# Mutating an antibody Fv against a DUF2007 domain-containing protein

The target is a DUF2007 domain-containing protein from Nitrospirota: MSDEWVEVLVTYDPIEAEIIKDLLESGEIPVVLRSSKIGPYPVNIGKMGEIKILVRKEDEDTAKEVIKGGNF

The starting heavy and light chains, each numbered sequentially: VH: QVQLQQSGPEVVKPGASVKMSCKASGYTFASYALHWVRQKPGQGLDWIGYIYPVLDNIDYDEKFKGKATLTSDTSTSTAYMELSSLRSEDTAVYYCARFDFVPKSKKSFDYWGQGTLVTVSS VL: DIVMTQSPDSLAVSLGERVTMNCKSSQSLLQENLKKNLLAWYQQKPGQSPKLLIYWASTRASGVPDRFSGSGSGTDFTLTISSVQAEDVAVYYCQQSNSGSTFGGGTKLEIK

This is the structural model for those sequences.
């Protein structure tokens, strides 16, 4: 297994990040979300800063297909 | 239970535009791409394009670029297709269909709307 | 990009007969990371929407009767109905999802 994590998407919307993470994980692709410091501030404040969606190098191509909404 | 409910039939004159809808229920609308397919009377299935609402990714088959415009409204779980500059040869049933595309999925159209008949008459 | 060719255009059989119909793609539909052929079959009964029958070339969708089977790999695929029933009157479409989405022209099944 590759020990390298690669970025496949950057978003500023936490809801988008969770939806994509859930889709990838439902296909048994491990996902790490790496966010810039949004801080411990109260929930309900809108998104702040970027969120990177990372997968293993071996899963990069498949993850990019999912992100496009299929093989298109 | 997954459902795709399409808007009712349209009768229009040449040169007009129509905008039809596909309302989704029974799944997370933003998570799945919705595709559009044309079927002319007595003919086969002709892929138009898709929209992936979570990322607002949209693409069209080449022959439908400039003819079809896809949009969606996540708050109402509804996808839309607008067809412009209609001609008689655009008379067809237009389907929306959900594509199952996760890595270990079917990679096929697992749910279809009932279709919207568009009739272009002079 | 990928052209899908179905044959025959139509056929008529008696109830209970075995039917085969063919689908050929211009490129291999095998997706290496899945080890699956991304070929689906749809049934469209008169006046209805298409319905998924087979995916991955040979896997029946939920609720599809055992008399339907799919086979083939690479570029050549077959849908078989082992004993045709009256409710099987439909047009059958193959569809590739390896690169975009392309449907075949359809095979119309009728009962004599």
């Amino acid at each position: 297994m590759s020990d390298e994590w690669v970025e496949v998407l950057v978003t500023y919307d936490p809801i988008e990040a969770e939806i994509i993470k859930d889709l990838l994980e439902s296909g048994e692709i491990p996902v790490v979300l790496r966010s810039s410091k949004i801080g411990p501030y109260p929930v309900n404040i809108g998104k702040m800063g970027e969120i990177k969606i990372l997968v293993r190098k071996e899963d990069e191509d498949t993850a990019k297909e999912v992100i496009k909404g299929g093989n298109f | 239970q997954v459902q795709l409910q399409q808007s009712g039939p349209e009768v229009v004159k040449p040169g007009a535009s129509v905008k039809m809808s596909c309302k989704a229920s029974g799944y997370t609308f933003a998570s799945y791409a919705l595709h559009w397919v044309r079927q002319k009377p007595g003919q086969g299935l002709d892929w138009i394009g898709y929209i992936y609402p979570v990322l607002d990714n949209i693409d069209y088959d080449e022959k439908f670029k400039g003819k079809a415009t896809l949009t969606s409204d996540t708050s109402t779980s509804t996808a839309y297709m607008e067809l412009s500059s209609l001609r008689s040869e655009d008379t067809a049933v237009y389907y929306c269909a959900r594509f199952d595309f996760v890595p270990k999925s079917k990679k096929s159209f697992d749910y279809w709307g009932q279709g919207t008949l568009v009739t272009v008459s002079s | 990009d990928i052209v899908m060719t179905q044959s025959p255009d139509s056929l008529a059989v008696s109830l209970g007969e075995r039917v085969t119909m063919n689908c050929k793609s211009s490129q291999s539909l095998l997706q290496e990371n899945l080890k699956k052929n991304l070929l689906a079959w749809y049934q469209q009964k008169p006046g209805q929407s298409p319905k998924l029958l087979i995916y991955w070339a040979s896997t029946r969708a939920s609720g599809v009767p055992d008399r339907f089977s799919g086979s083939g790999s690479g570029t050549d695929f077959t849908l078989t109905i082992s004993s045709v029933q009256a409710e099987d009157v439909a047009v059958y479409y193959c569809q590739q999802s390896n690169s975009g989405s392309t449907f075949g022209g359809g095979t119309k099944l009728e009962i004599k």

All structures and binding effects here are predicted by computer, not measured.

## Design 1

Q: Does the heavy L55A variant bind the target more tightly than its parent, the starting antibody?

A: No, it is predicted to bind far less tightly. Heavy L55, in CDR-H2, rests against target L9 and I67. With alanine, no reliable bound structure emerges, perhaps because a methyl group cannot cover that hydrophobic patch. The parent stays.

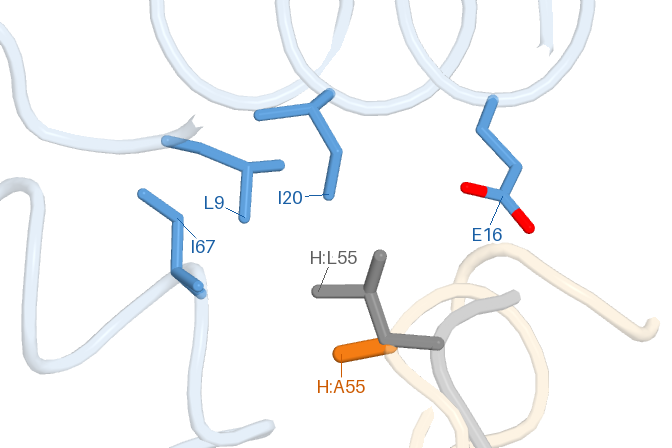
Heavy L55A is overlaid on the parent's pose near target L9 and I67, with the old side chain gray, the new one orange and target residues blue. Only one of the repeated predictions is pictured each time, with dashes for its possible hydrogen bonds; the text follows the consensus of the predictions, so the two can differ.

## Design 2

Q: How does binding shift, if at all, with heavy Y52F and heavy F101M?

A: Predicted binding shifts sharply upward. In CDR-H2, heavy F52 keeps target I20, I67 and G69 but gives up K68, which heavy Y50 and N57 now lean on. In CDR-H3, heavy M101 keeps target L23, V66 and G69 but loses G70. Shedding a hydroxyl and a rigid ring may suit this largely nonpolar surface, though neither mutation can be credited alone. This becomes the parent.

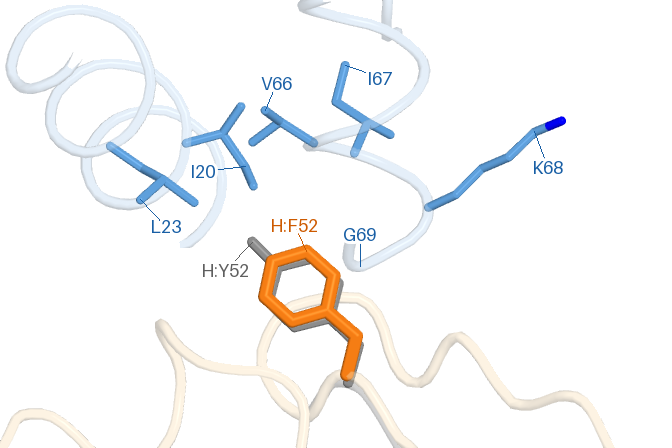
Heavy Y52F is shown with target I20, I67, K68 and G69.

## Design 3

Q: How does heavy P103T change affinity for the target?

A: It is predicted to lower it greatly. Heavy P103, in CDR-H3, nestles against target G27, I29, T62 and V66, whereas threonine makes no lasting contact. The backbone hydrogen bond between light G100 and target N71 also disappears. Proline's ring probably both shapes the loop and supplies nonpolar surface. The parent stays.

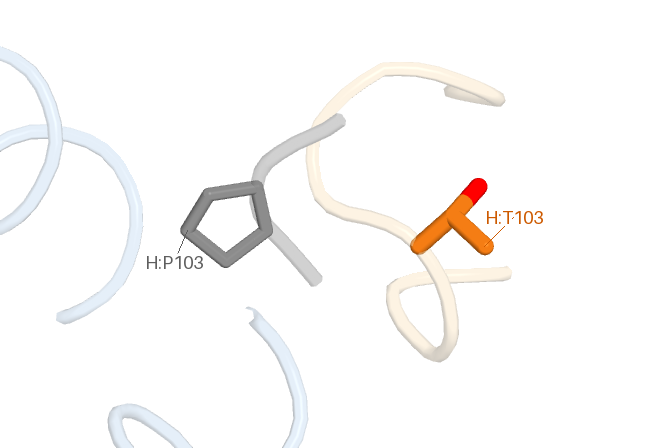
Heavy P103T is shown with the parent overlaid on the new pose and no target residue close enough to draw.

## Design 4

Q: True or false: the heavy A33S variant binds less tightly than the parent.

A: False; it is predicted to bind more tightly. Heavy A33, in CDR-H1, touches target G69. Serine keeps that contact and hydrogen-bonds to the glycine's backbone, a likely source of the gain at little cost in bulk. This becomes the parent.

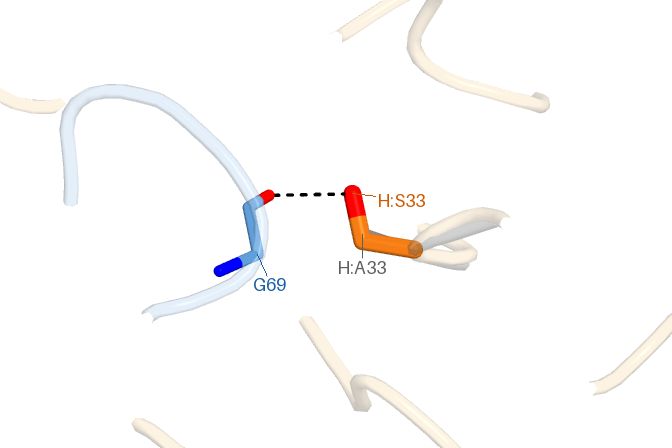
Heavy A33S is shown beside target G69.

## Design 5

Q: Would the heavy V102H variant bind better or worse than the parent?

A: Neither; predicted binding is about the same. Heavy V102, in CDR-H3, contacts target L23 and S26, while histidine keeps only L23. Its neighbors lose target V66 and T62, but a new salt bridge between heavy K104 and target E28 may compensate. The parent stays.

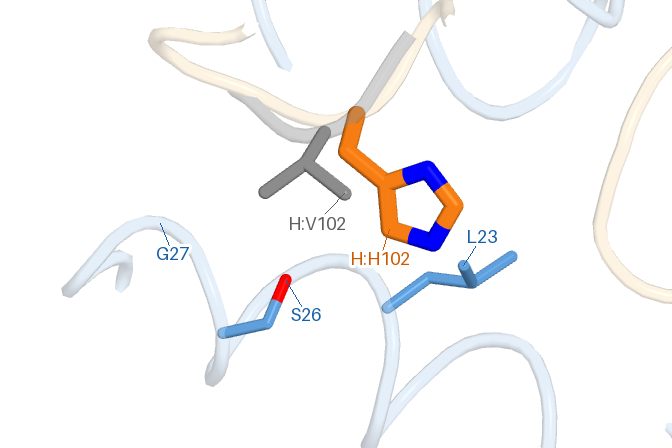
Heavy V102H is shown with target L23, S26 and G27.

## Design 6

Q: Does the variant with heavy Y50E and heavy P103F bind more tightly than the parent?

A: No, its predicted binding is far weaker. Heavy Y50, in CDR-H2, hydrogen-bonds to the target K68 backbone and lies against F72; heavy P103 fits among target L24, G27, I29, T62 and V66. The variant cannot be placed reliably. Glutamate trades aromatic surface for charge and phenylalanine may overfill the proline's site, but their effects cannot be separated. The parent stays.

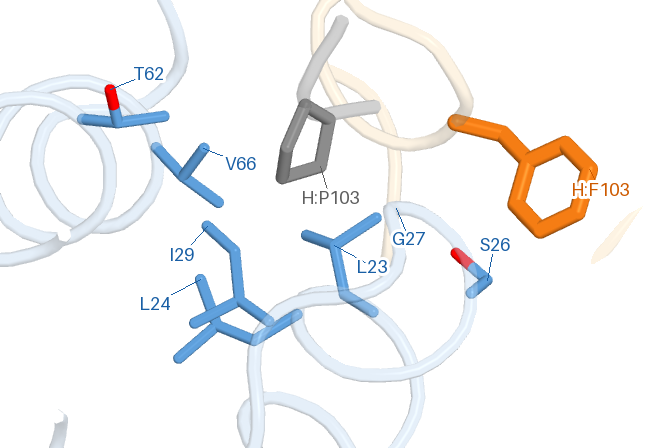
Heavy P103F is overlaid on the parent's pose among target L24, G27, I29, T62 and V66.

## Design 7

Q: Can you tell how binding shifts, if at all, with heavy M101V?

A: It shifts upward in the prediction. Valine keeps methionine's contacts with target L23 and G69 but not V66. Heavy K104 gains a salt bridge to target E28, while heavy K107 loses one to target E65. A compact, less flexible side chain may settle here more easily. This becomes the parent.

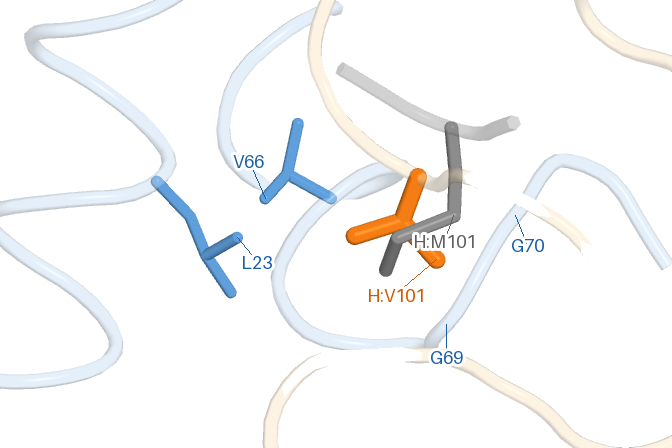
Heavy M101V is shown with target L23, V66, G69 and G70.

## Design 8

Q: How do heavy D59P and light N98P together change affinity?

A: They are predicted to lower it greatly. Heavy D59, in CDR-H2, only grazes target F72, while the backbone of light N98, in CDR-L3, hydrogen-bonds to target N71. The variant yields no dependable complex. Proline restricts the backbone and lacks an amide hydrogen, so either mutation could disturb its loop. The parent stays.

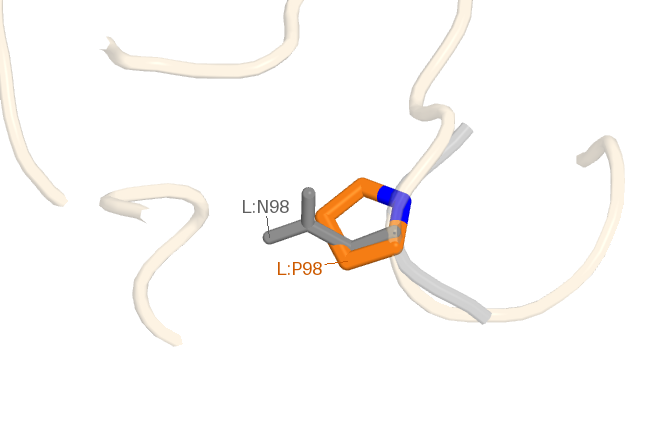
Light N98P is overlaid on the parent's pose, with no target residue close enough to draw.

## Design 9

Q: True or false: the heavy N57R variant binds less tightly than the parent.

A: True, it is predicted to bind less tightly. Heavy N57, in CDR-H2, hydrogen-bonds to the target I67 backbone and touches K68. Arginine merely brushes target L9, I67 and K68; its length, or its positive charge near the lysine, may be unwelcome. The parent stays.

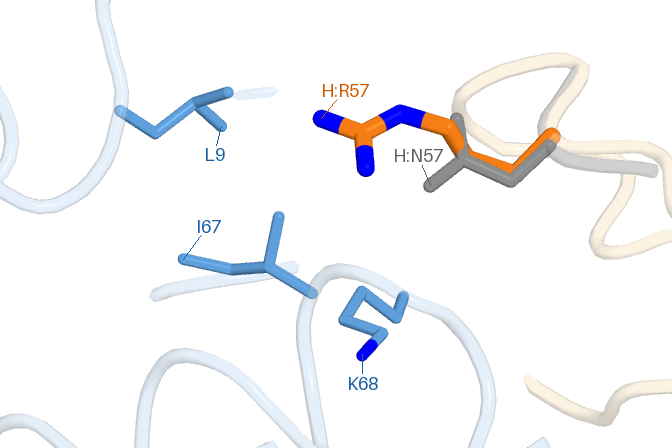
Heavy N57R is shown with target L9, I67 and K68.

## Design 10

Q: Would the variant with heavy A30P and heavy F99W bind better or worse than the parent?

A: Neither; computed binding is about the same. In CDR-H1, heavy A30P loses a faint contact with target I19. In CDR-H3, heavy F99W leaves target F72 and skims G69, G70 and N71. A restored salt bridge between heavy K107 and target E65 may offset these losses. The parent stays.

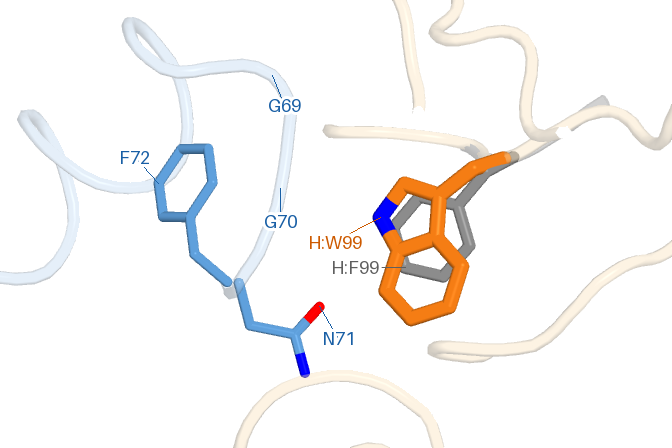
Heavy F99W is shown with target G69, G70, N71 and F72.

## Design 11

Q: Does the heavy N57I variant bind more tightly than the parent?

A: No, it is predicted to bind about as tightly. Isoleucine keeps the contact with target K68 but loses the hydrogen bond to I67, while light Q31 gains one to target E65. The asparagine's bond thus seems replaceable, so its loss alone may not explain arginine's result. The parent stays.

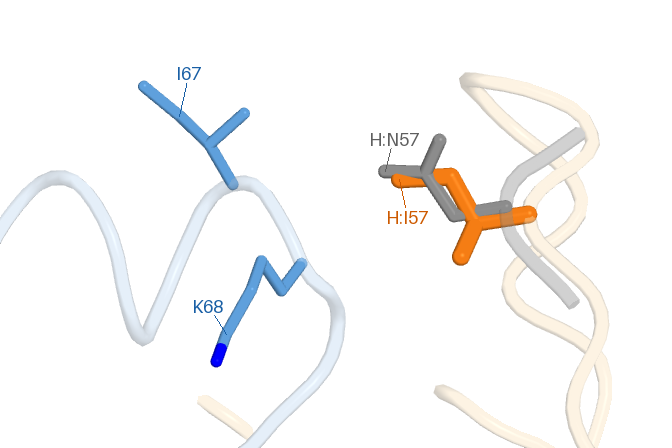
Heavy N57I is shown with target I67 and K68.

## Design 12

Q: How does binding shift, if at all, with heavy V101F?

A: Modelled binding shifts downward. Restoring the original phenylalanine adds target V66 and G70 to valine's L23 and G69, while heavy V102 loses target S26. Touching more residues need not mean fitting better: as with methionine, extra bulk may hinder the loop's seating. The parent stays.

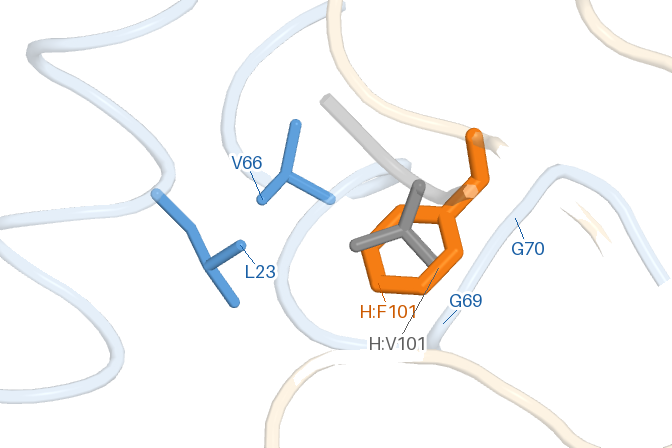
Heavy V101F is shown with target L23, V66, G69 and G70.

## Design 13

Q: How does heavy F99W alone change affinity?

A: It is predicted to leave it roughly unchanged. Here tryptophan lies against target F72 as phenylalanine does, suggesting that either aromatic serves. Heavy K107 regains its salt bridge to target E65, while heavy F52 loses target K68 and heavy V102 loses target L23. The parent stays.

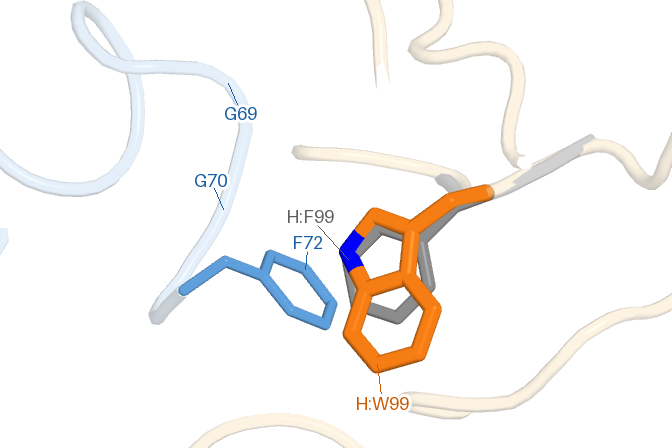
Heavy F99W is shown with target G69, G70 and F72.

## Design 14

Q: True or false: the variant with heavy N57R and heavy V102H binds less tightly than the parent.

A: True, and the predicted drop is large. Arginine touches target I67 without asparagine's hydrogen bond, and histidine keeps target L23 but loses S26. Arginine alone costs less, and histidine is neutral in an earlier parent; the contacts do not explain the larger penalty. The parent stays.

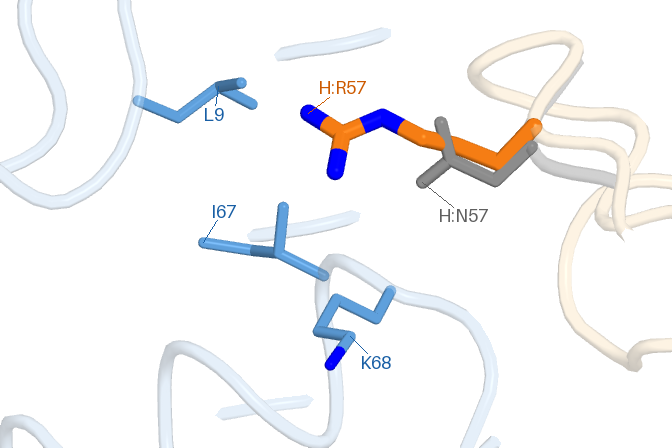
Heavy N57R is shown with target L9, I67 and K68.

## Design 15

Q: Would the heavy A30P variant bind better or worse than the parent?

A: Neither; expected binding is about the same. Proline turns alanine's glancing contact with target I19 into a fuller one, but this position seems to contribute little. The parent stays.

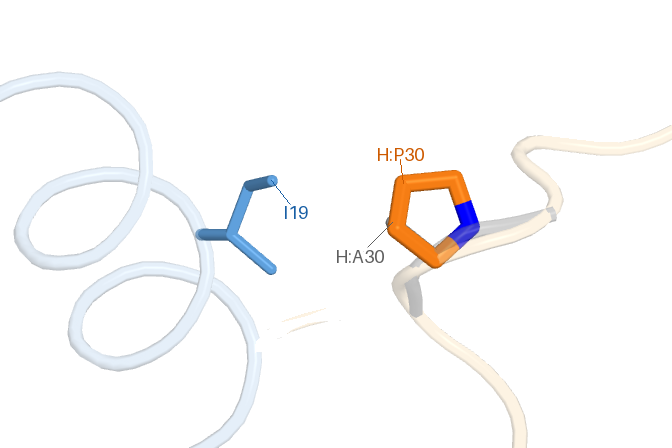
Heavy A30P is shown beside target I19.

## Design 16

Q: Does the heavy V54L variant bind more tightly than the parent?

A: No, it is predicted to bind less tightly. Heavy V54, in CDR-H2, meets target E16 and I19 on a helix. Leucine also reaches target I20, which heavy F52 then loses, so the longer side chain may displace a useful neighbor. The parent stays.

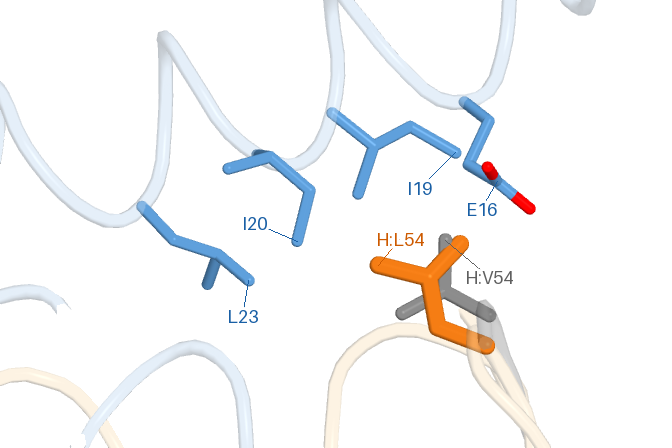
Heavy V54L is shown with target E16, I19, I20 and L23.

## What this target wants from a binder

Design 7 is the best overall and is predicted to bind far better than the start. It carries heavy A33S, Y52F and F101V: VH: QVQLQQSGPEVVKPGASVKMSCKASGYTFASYSLHWVRQKPGQGLDWIGYIFPVLDNIDYDEKFKGKATLTSDTSTSTAYMELSSLRSEDTAVYYCARFDVVPKSKKSFDYWGQGTLVTVSS VL: DIVMTQSPDSLAVSLGERVTMNCKSSQSLLQENLKKNLLAWYQQKPGQSPKLLIYWASTRASGVPDRFSGSGSGTDFTLTISSVQAEDVAVYYCQQSNSGSTFGGGTKLEIK

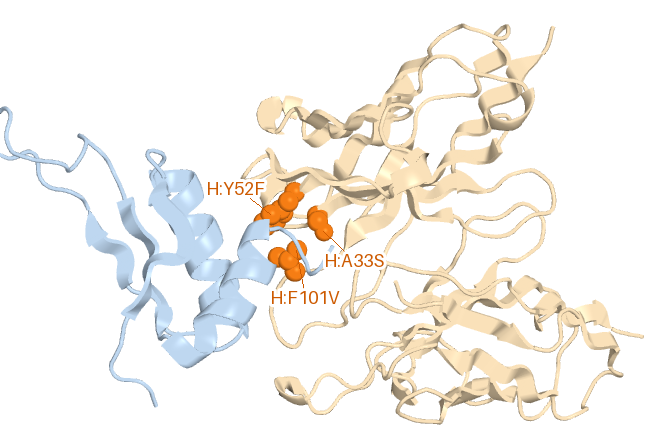
The final complex is shown with the target pale blue, the binder pale orange and the side chains of heavy A33S, Y52F and F101V as orange spheres.

The predictions favor closely fitted nonpolar side chains over the target's helices. Heavy F52, V54 and L55 cover the patch around target I19, I20 and I67. A compact valine at heavy 101 meets target L23, and heavy P103 sits against target G27, T62 and V66. Heavy H35, W47, Y50 and F99 surround target F72 with rings.

Near the target's C-terminus, they favor hydrogen bonds: heavy S33 and Y50 to the target backbone at G69 and K68, and the light N98 and G100 backbones to target N71. Heavy A30P, N57I, F99W and V102H are each tolerated alone, without gain.

The predictions argue against alanine at heavy 55, threonine at heavy 103, arginine at heavy 57, and extra bulk at heavy 54 or 101. They also disfavor heavy Y50E with heavy P103F, and heavy D59P with light N98P, though these are assessed only as pairs.